A nanobody against a possible Lhr family helicase

A phenylalanine projects from a helix of the target, and side chains from all three binding loops of the starting nanobody gather around its ring. The target is a possible phage-associated Lhr family helicase from Pseudomonadota, and the sequence used here may be a single domain of it.

Target sequence: MLSYHFTKTQDNDSGIIYISTEFQIVNVTYMAIFSDDKDTLLFLEQDPTIAEIIQHKKTHSIKFAVKEYIETGNEDLYASPLNHQFGKTEIKALKSHLEKLVYEHYLLFKPDCYVFVADRPSLARMYSKMCCNPSSFMSDFETVSNLGDQQDCFIIKTPTYTGGNNEKNDRR

Starting nanobody sequence: QLQLVESGGGLVQAGGSMRLSCAASGSISGFLMGWHRQAPGKQRELVAAIRNGRTYYDDSVKGRFTISRDNTKNTVYLQMNSLKVEDTAVYYCARIDFGFGILDYWGQGTQVTVSS

This is the structural model for those sequences.
């Protein structure tokens, strides 16, 4: 039984398929979005350390933002809605939501890996902390943190990830 | 909201050169910026992209096109050399959100026409 309702949308201009879901922390509604767009993943592959992991793999990008910011076109889609109210409890709730929705998306779509790109240093630090302490139900997933020139790219290898070329090294 | 305005398009003979400019109303520093094109009856395609010092080029334009940016002017450029008739398209500047095209910011487009 899934905890999240995933909505599929296809952009007519690009043909890109988006999978989205919503969750709330306190009174703020967030949207999480998954995308399989290969063109911008090709940009990430210009970095050899990232390419070594995602090249020739079924890869989905994931992003979250405040739903209202997406709907109103706010340029700062990733800012906390209330700086002084987004503390340790809210970060813990966010981590729980992000882990569960990645896990449930994986049950449906079985990609080889997920990619997160942080748009600011504070978000990169938050992702780094979250990746250090995965929940037990994520034990078969492996995170590679702080990739890229600005150390802002994070990759989750799923249980489907086989290294084709490095399968023995990618177990666990 | 971020506004992107393209300029520099027009008519050019095959083998010629053209430079497109994209002026942004706000800072583009640290963002992935790109040029897409859409020919009649075709889907829009990414032509080139730049973030910081890294670039990407579609195979069809490698060695002929160069993307660059001037962060102090909030401007992105596309230098197009050795133009071919198949480069004819509307060219769009975009601030690209890593596979989340519904969150991208787009310019209005500028027509590039390459005559034989």
């Amino acid at each position: 039984m899934l905890s999240y309702h995933f909505t599929k949308t296809q952009d007519n201009d690009s043909g890109i398929i988006y999978i989205s879901t919503e969750f709330q922390i306190v009174n703020v509604t967030y949207m999480a979005i998954f995308s399989d767009d290969k063109d911008t993943l090709l940009f990430l592959e210009q970095d050899p350390t990232i390419a070594e992991i995602i090249q020739h793999k079924k890869t989905h990008s994931i992003k979250f933002a405040v739903k209202e910011y997406i709907e109103t076109g706010n340029e700062d889609l990733y800012a906390s809605p209330l700086n002084h109210q987004f503390g340790k409890t809210e970060i813990k709730a966010l981590k729980s939501h992000l882990e569960k929705l990645v896990y449930e998306h994986y049950l449906l779509f079985k990609p080889d890996c997920y990619v997160f790109v942080a748009d600011r240093p504070s978000l990169a630090r938050m992702y780094s902390k979250m990746c250090c302490n995965p929940s037990s139900f994520m034990s078969d997933f492996e995170t590679v943190s702080n990739l890229g020139d600005q150390q802002d790219c994070f990759i989750i290898k799923t249980p489907t990830y086989t290294g084709g070329n490095n399968e023995k090294n990618d177990r666990r | 909201q971020l506004q992107l305005v393209e300029s520099g398009g027009g008519l050019v003979q095959a083998g010629g050169s053209m430079r497109l400019s994209c002026a942004a109303s706000g800072s583009i520093s640290g963002f992935l910026m790109g040029w897409h094109r859409q020919a009649p009856g075709k889907q829009r395609e990414l032509v080139a992209a730049i973030r910081n010092g890294r670039t990407y080029y579609d195979d069809s334009v490698k060695g002929r096109f160069t993307i660059s940016r001037d962060n102090t002017k909030n401007t992105v450029y596309l230098q197009m050399n050795s133009l071919k008739v198949e480069d004819t398209a509307v060219y769009y500047c975009a601030r690209i959100d890593f596979g989340f095209g519904i969150l991208d910011y787009w310019g209005q487009g500028t027509q590039v026409t390459v005559s034989s």

Residues are numbered sequentially along each chain, without an antibody numbering scheme, which makes this phenylalanine Phe43. All structures and outcomes described here are computed predictions, and none has been checked by experiment. Each candidate is made from the current lead and compared with it, beginning with the starting nanobody.

The first candidate carries p.Leu32Tyr in CDR1, where the leucine rests against target Phe43. Predicted affinity falls, and the leucine stays. The tyrosine still reaches Phe43, but in CDR3 the binder's Gly99 loses its backbone hydrogen bond to target Ser35, and Ile102 no longer lies against target Tyr18. The larger side chain may be accommodated at the expense of the neighbouring loop.

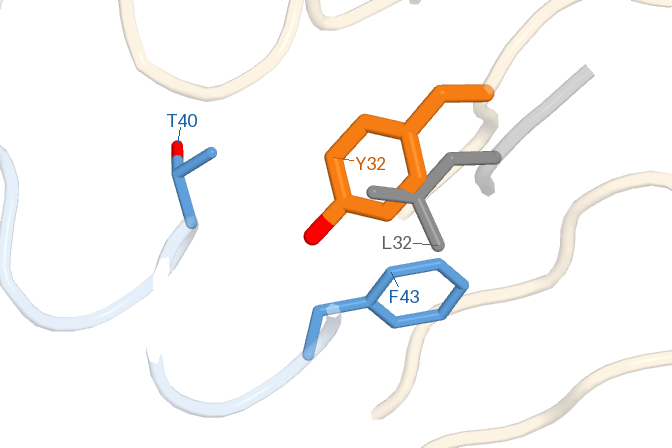
The p.Leu32Tyr replacement, with the old side chain in gray, the new one in orange, and target Thr40 and Phe43 in blue. Only one of the repeated predictions is pictured each time, with dashes for its possible hydrogen bonds; the text counts only contacts that most of the models share.

The next candidate combines p.Arg54Lys in CDR2 with p.Asp97Gly in CDR3. Arg54 lies along target Phe43, Gln46 and Asp47, hydrogen-bonds to the Gln46 backbone, and forms salt bridges with Asp47 and Asp149. Asp97 pairs with target Lys63. The combination is predicted to be damaging and is set aside. Lys54 keeps only Phe43 and the bridge to Asp149, while Gly97 scarcely reaches Lys63. Lysine preserves the charge of arginine without its broad hydrogen-bonding group, and glycine removes a charge altogether, so either could be responsible.

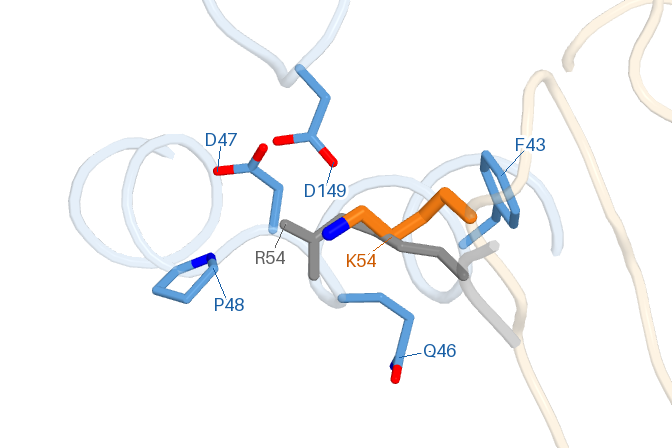
The p.Arg54Lys replacement beside target Phe43, Gln46, Asp47, Pro48 and Asp149.

In p.Tyr56Gln, the residue replaced is a CDR2 tyrosine that covers Leu42, Phe43 and Gln46 on the target helix. This candidate is predicted to bind more weakly, leaving the current lead unchanged. Glutamine touches Phe43 and hydrogen-bonds to its backbone but gives up Leu42 and Gln46. The new bond apparently does not make up for the broad face of the ring.

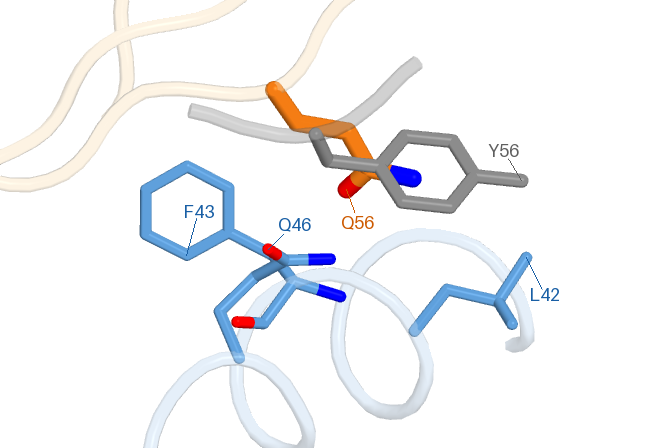
The p.Tyr56Gln replacement with target Leu42, Phe43 and Gln46.

The replacement p.Phe98Met alters a CDR3 residue that sits against a hydrophobic patch formed by target Phe43, Leu44 and Val117. Predicted affinity rises, and this candidate becomes the current lead. Methionine keeps the patch, adds Thr40 and makes a backbone hydrogen bond to target Lys63, while the adjacent Gly99 gains one to target Asp37. Some contacts are lost, including the bridge from Arg54 to target Asp47. A flexible hydrophobic chain probably lets the loop settle in a way that the rigid ring does not.

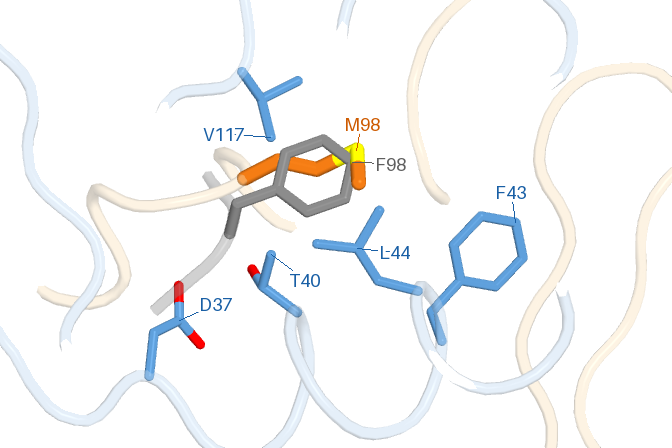
The p.Phe98Met replacement among target Asp37, Thr40, Phe43, Leu44 and Val117.

Arg51 in CDR2 leans on target Phe43 and forms a salt bridge with target Asp152. Its replacement in p.Arg51Val is expected to hurt severely and is not kept. No reliable bound arrangement emerges for this candidate, so its contacts cannot be described. On chemical grounds, a short, neutral valine could not maintain the salt bridge.

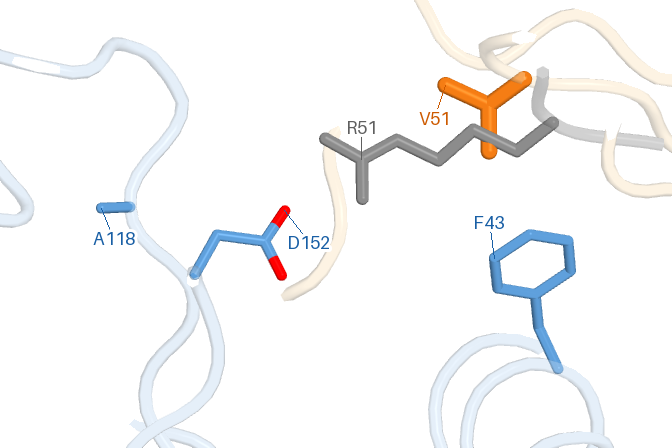
The p.Arg51Val replacement, shown with target Phe43, Ala118 and Asp152.

With p.Arg51Gln, the same arginine between target Phe43 and Asp152 gives way to a polar, uncharged side chain. Predicted affinity falls steeply, and Arg51 remains. Glutamine still touches Phe43, but the bridge to Asp152 is gone, as is the contact between binder Tyr56 and target Leu42. Taken with the valine, this suggests that the position needs a positive charge within reach of Asp152.

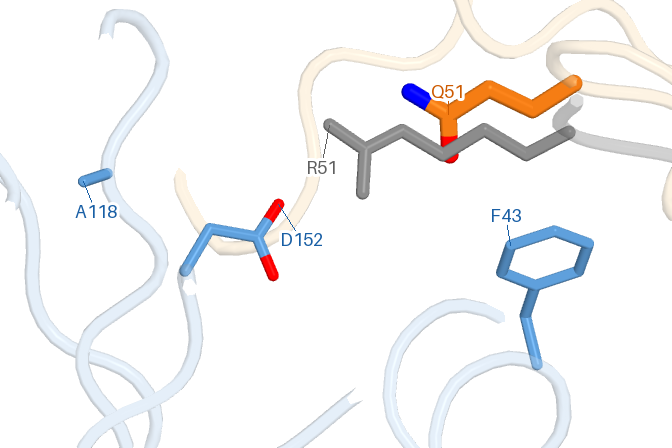
The p.Arg51Gln replacement, shown with target Phe43, Ala118 and Asp152.

Another candidate joins p.Asn52Tyr in CDR2 to p.Phe100Met in CDR3. In the current lead, Asn52 only grazes target Gln150, and Phe100 lies among target Ile33, Lys63, Ala65, Ile70, Leu77 and Tyr78. The pair is predicted to be advantageous, and both replacements are carried forward. Tyr52 now rests against Gln150, while Met100 touches a smaller area comprising Ile33, Lys63 and Phe64. The gain could come from better coverage of Gln150, an easier fit for CDR3, or both, since neither replacement is examined alone.

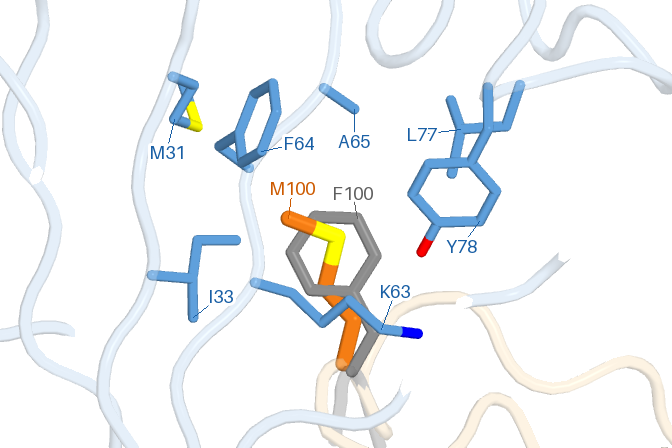
The p.Phe100Met replacement with target Met31, Ile33, Lys63, Phe64, Ala65, Leu77 and Tyr78.

Next, p.Tyr56Gln is paired with p.Gly99Asn. Tyr56 spans target Leu42, Phe43 and Gln46, and the backbone of Gly99 in CDR3 hydrogen-bonds to target Asp37 and Thr40. This candidate is predicted to bind much more weakly and is dropped. Gln56 keeps the tyrosine's neighbours and bonds to the Phe43 backbone, whereas Asn99 loses the glycine's hydrogen bonds and touches target Lys63 instead. Loss of the ring and disturbance of the loop may both contribute.

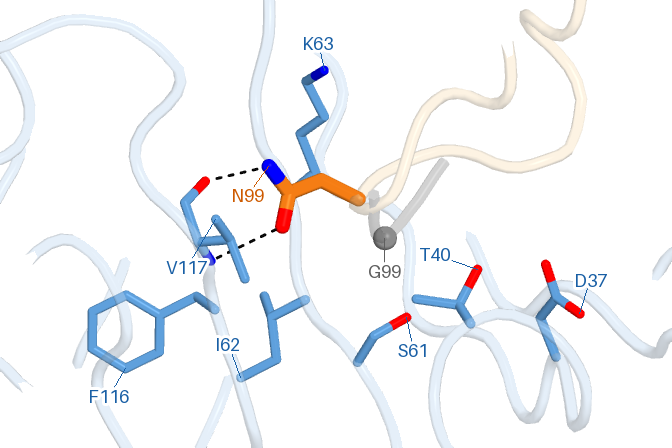
The p.Gly99Asn replacement with target Asp37, Thr40, Ser61, Ile62, Lys63, Phe116 and Val117.

The single replacement p.Gly99Thr puts a small branched side chain on the backbone that bonds to target Asp37 and Thr40. It is expected to hurt, so glycine is retained. Threonine exchanges those bonds for others to target Ser35 and Ser61, and contacts Ile33, Ser61, Ile62 and Lys63. Meanwhile, binder Asp97 parts from target Tyr78. The added contacts seem to require a less favorable arrangement of the loop, a reminder that touching more of the target need not improve a design.

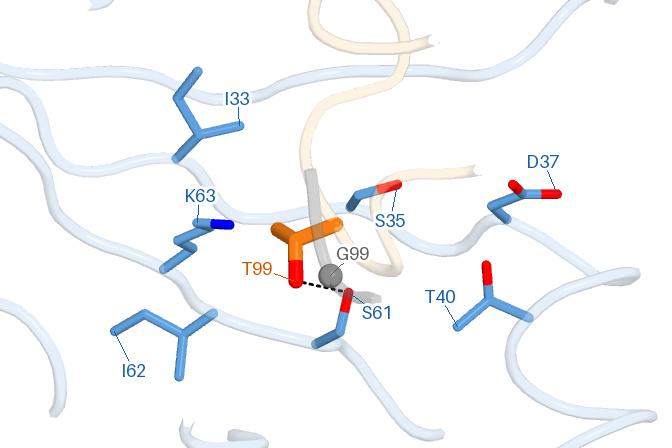
The p.Gly99Thr replacement with target Ile33, Ser35, Asp37, Thr40, Ser61, Ile62 and Lys63.

A candidate bearing p.Tyr56Arg and p.Asp97Ser changes both the tyrosine over target Leu42, Phe43 and Gln46 and the aspartate that bridges to target Lys63 and hydrogen-bonds to Tyr78. Predicted affinity falls, and neither replacement is adopted. Arginine reaches the same helix residues, but serine loses Tyr78 and only brushes Lys63. The missing salt bridge is a plausible cause, although its effect cannot be separated from that of the missing ring.

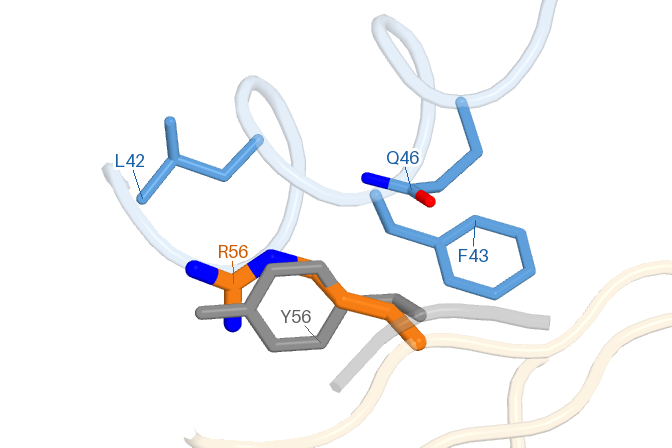
The p.Tyr56Arg replacement beside target Leu42, Phe43 and Gln46.

The replacement p.Tyr56Gln then appears alone in the current lead, where the tyrosine still covers target Leu42, Phe43 and Gln46. Here it is predicted to be severely damaging, and it is rejected. Glutamine touches the same residues, so its own contacts do little to explain the result. Elsewhere, binder Met98 loses target Phe43, and the framework residues Gln1 and His36 lose hydrogen bonds to target Glu75 and Asp39, respectively. The ring may help to seat the wider interface. A large predicted loss evidently does not require the Asn99 that accompanies this replacement in the earlier pair.

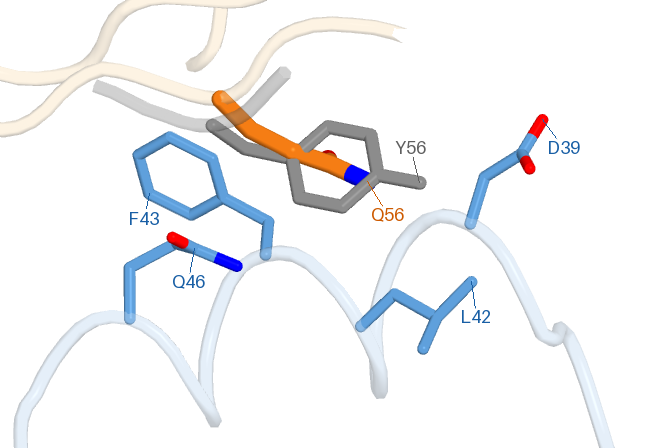
The p.Tyr56Gln replacement with target Asp39, Leu42, Phe43 and Gln46.

In p.Tyr56Ser, a small hydroxyl-bearing residue takes the place of the ring over target Leu42, Phe43 and Gln46. Predicted affinity falls sharply, and the tyrosine stays. Serine retains Phe43 and Gln46 but not Leu42, and binder Met98 comes away from target Phe43 and Val117. This again suggests that the aromatic surface matters, both on the helix and in supporting the placement of CDR3.

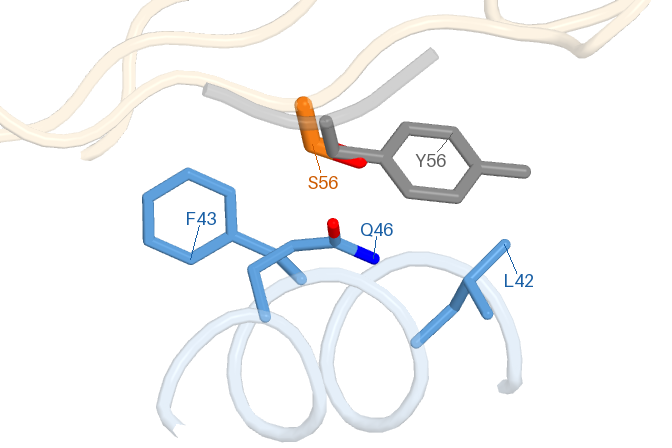
The p.Tyr56Ser replacement beside target Leu42, Phe43 and Gln46.

With p.Gly99Trp, the largest side chain replaces the glycine whose backbone bonds to target Asp37 and Thr40. The candidate is predicted to bind far more weakly, and the current lead stands. Tryptophan touches target Lys63, the backbone bonds disappear, and binder Asp97 again loses target Tyr78. Every replacement tried at position 99 gives up the bonds to Asp37 and Thr40, which suggests that this close approach depends on the small size or backbone freedom of glycine.

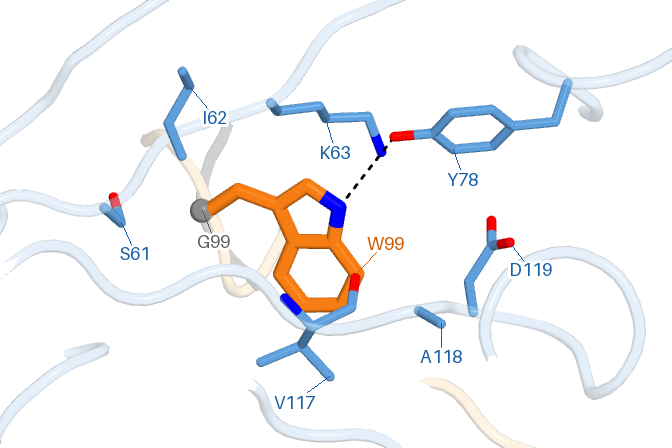
The p.Gly99Trp replacement with target Ser61, Ile62, Lys63, Tyr78, Val117, Ala118 and Asp119.

Further along CDR3, p.Leu103Phe changes a leucine that contacts target Ile70 and Leu77. The replacement is expected to help and enters the current lead. Phenylalanine keeps these partners and extends to target Ile33. Fuller coverage of this hydrophobic surface probably outweighs the loss of backbone hydrogen bonds from binder Leu2 to target Glu75 and from Gly99 to target Asp37.

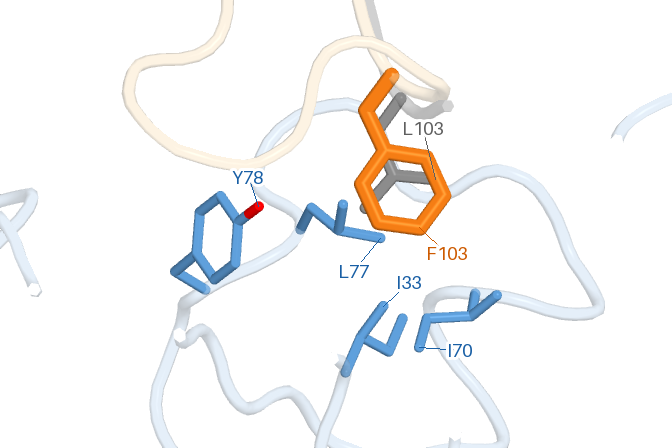
The p.Leu103Phe replacement among target Ile33, Ile70, Leu77 and Tyr78.

A further candidate combines p.Arg54Leu with p.Phe103Trp. Arg54 lies along target Phe43, Gln46 and Asp47, bonds to the Gln46 backbone and bridges to Asp149, while Phe103 covers target Ile33, Ile70 and Leu77. Together the replacements are predicted to be damaging, and neither is kept. Leucine still touches Phe43 and Gln46 but makes none of the polar interactions, and tryptophan adds target Tyr78 to the existing contacts. Removing a positive charge near acidic residues is a likely cost, though the larger ring could also fit less well.

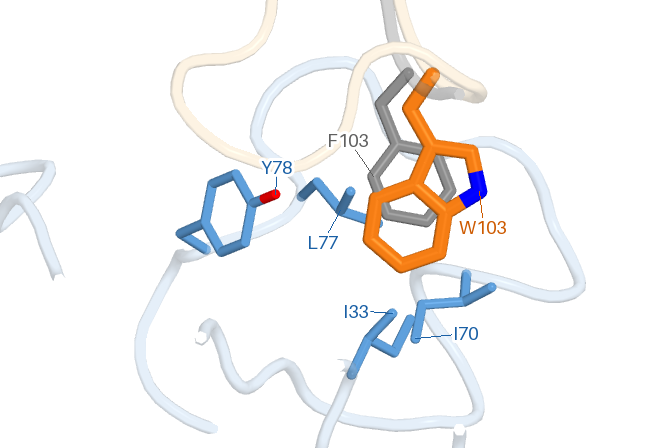
The p.Phe103Trp replacement among target Ile33, Ile70, Leu77 and Tyr78.

The best design of the series carries p.Asn52Tyr, p.Phe98Met, p.Phe100Met and p.Leu103Phe. It is predicted to bind much more tightly than the starting nanobody, and its interface is modelled with confidence.

Its sequence is: QLQLVESGGGLVQAGGSMRLSCAASGSISGFLMGWHRQAPGKQRELVAAIRYGRTYYDDSVKGRFTISRDNTKNTVYLQMNSLKVEDTAVYYCARIDMGMGIFDYWGQGTQVTVSS

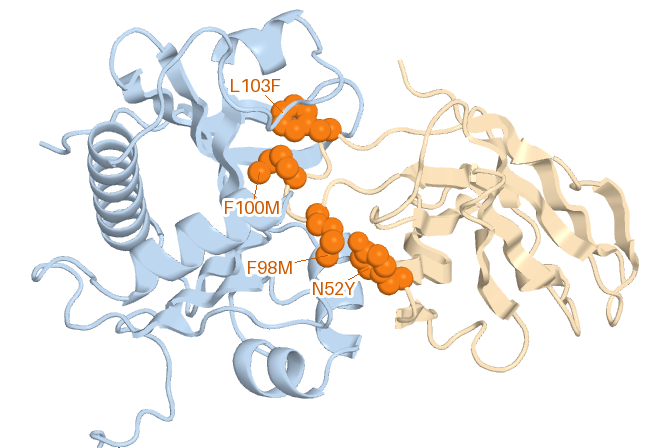
The whole final complex, with the target in pale blue, the binder in pale orange, and the side chains that differ from the start as orange spheres.

Against this target, the predictions favor a binder that surrounds Phe43 and answers the nearby acidic residues with positive charge. In CDR2, this means an arginine at 51 to reach target Asp152 and a tyrosine at 56 to lie across the helix. Arg54, facing target Asp149, and Asp97, facing target Lys63 and Tyr78, also appear worth keeping, although the evidence comes only from paired replacements. Tyr52 and Met100 are likewise supported only as a pair.

In CDR3, the predictions favor a flexible hydrophobic methionine at 98 against target Phe43, Leu44 and Val117, a glycine at 99 to bring the backbone close, and a phenylalanine at 103 over target Ile33, Ile70 and Leu77. They argue against removing the charge at 51, trading the ring at 56 for a nonaromatic polar residue, adding a side chain at 99, or enlarging the CDR1 leucine at 32 to tyrosine.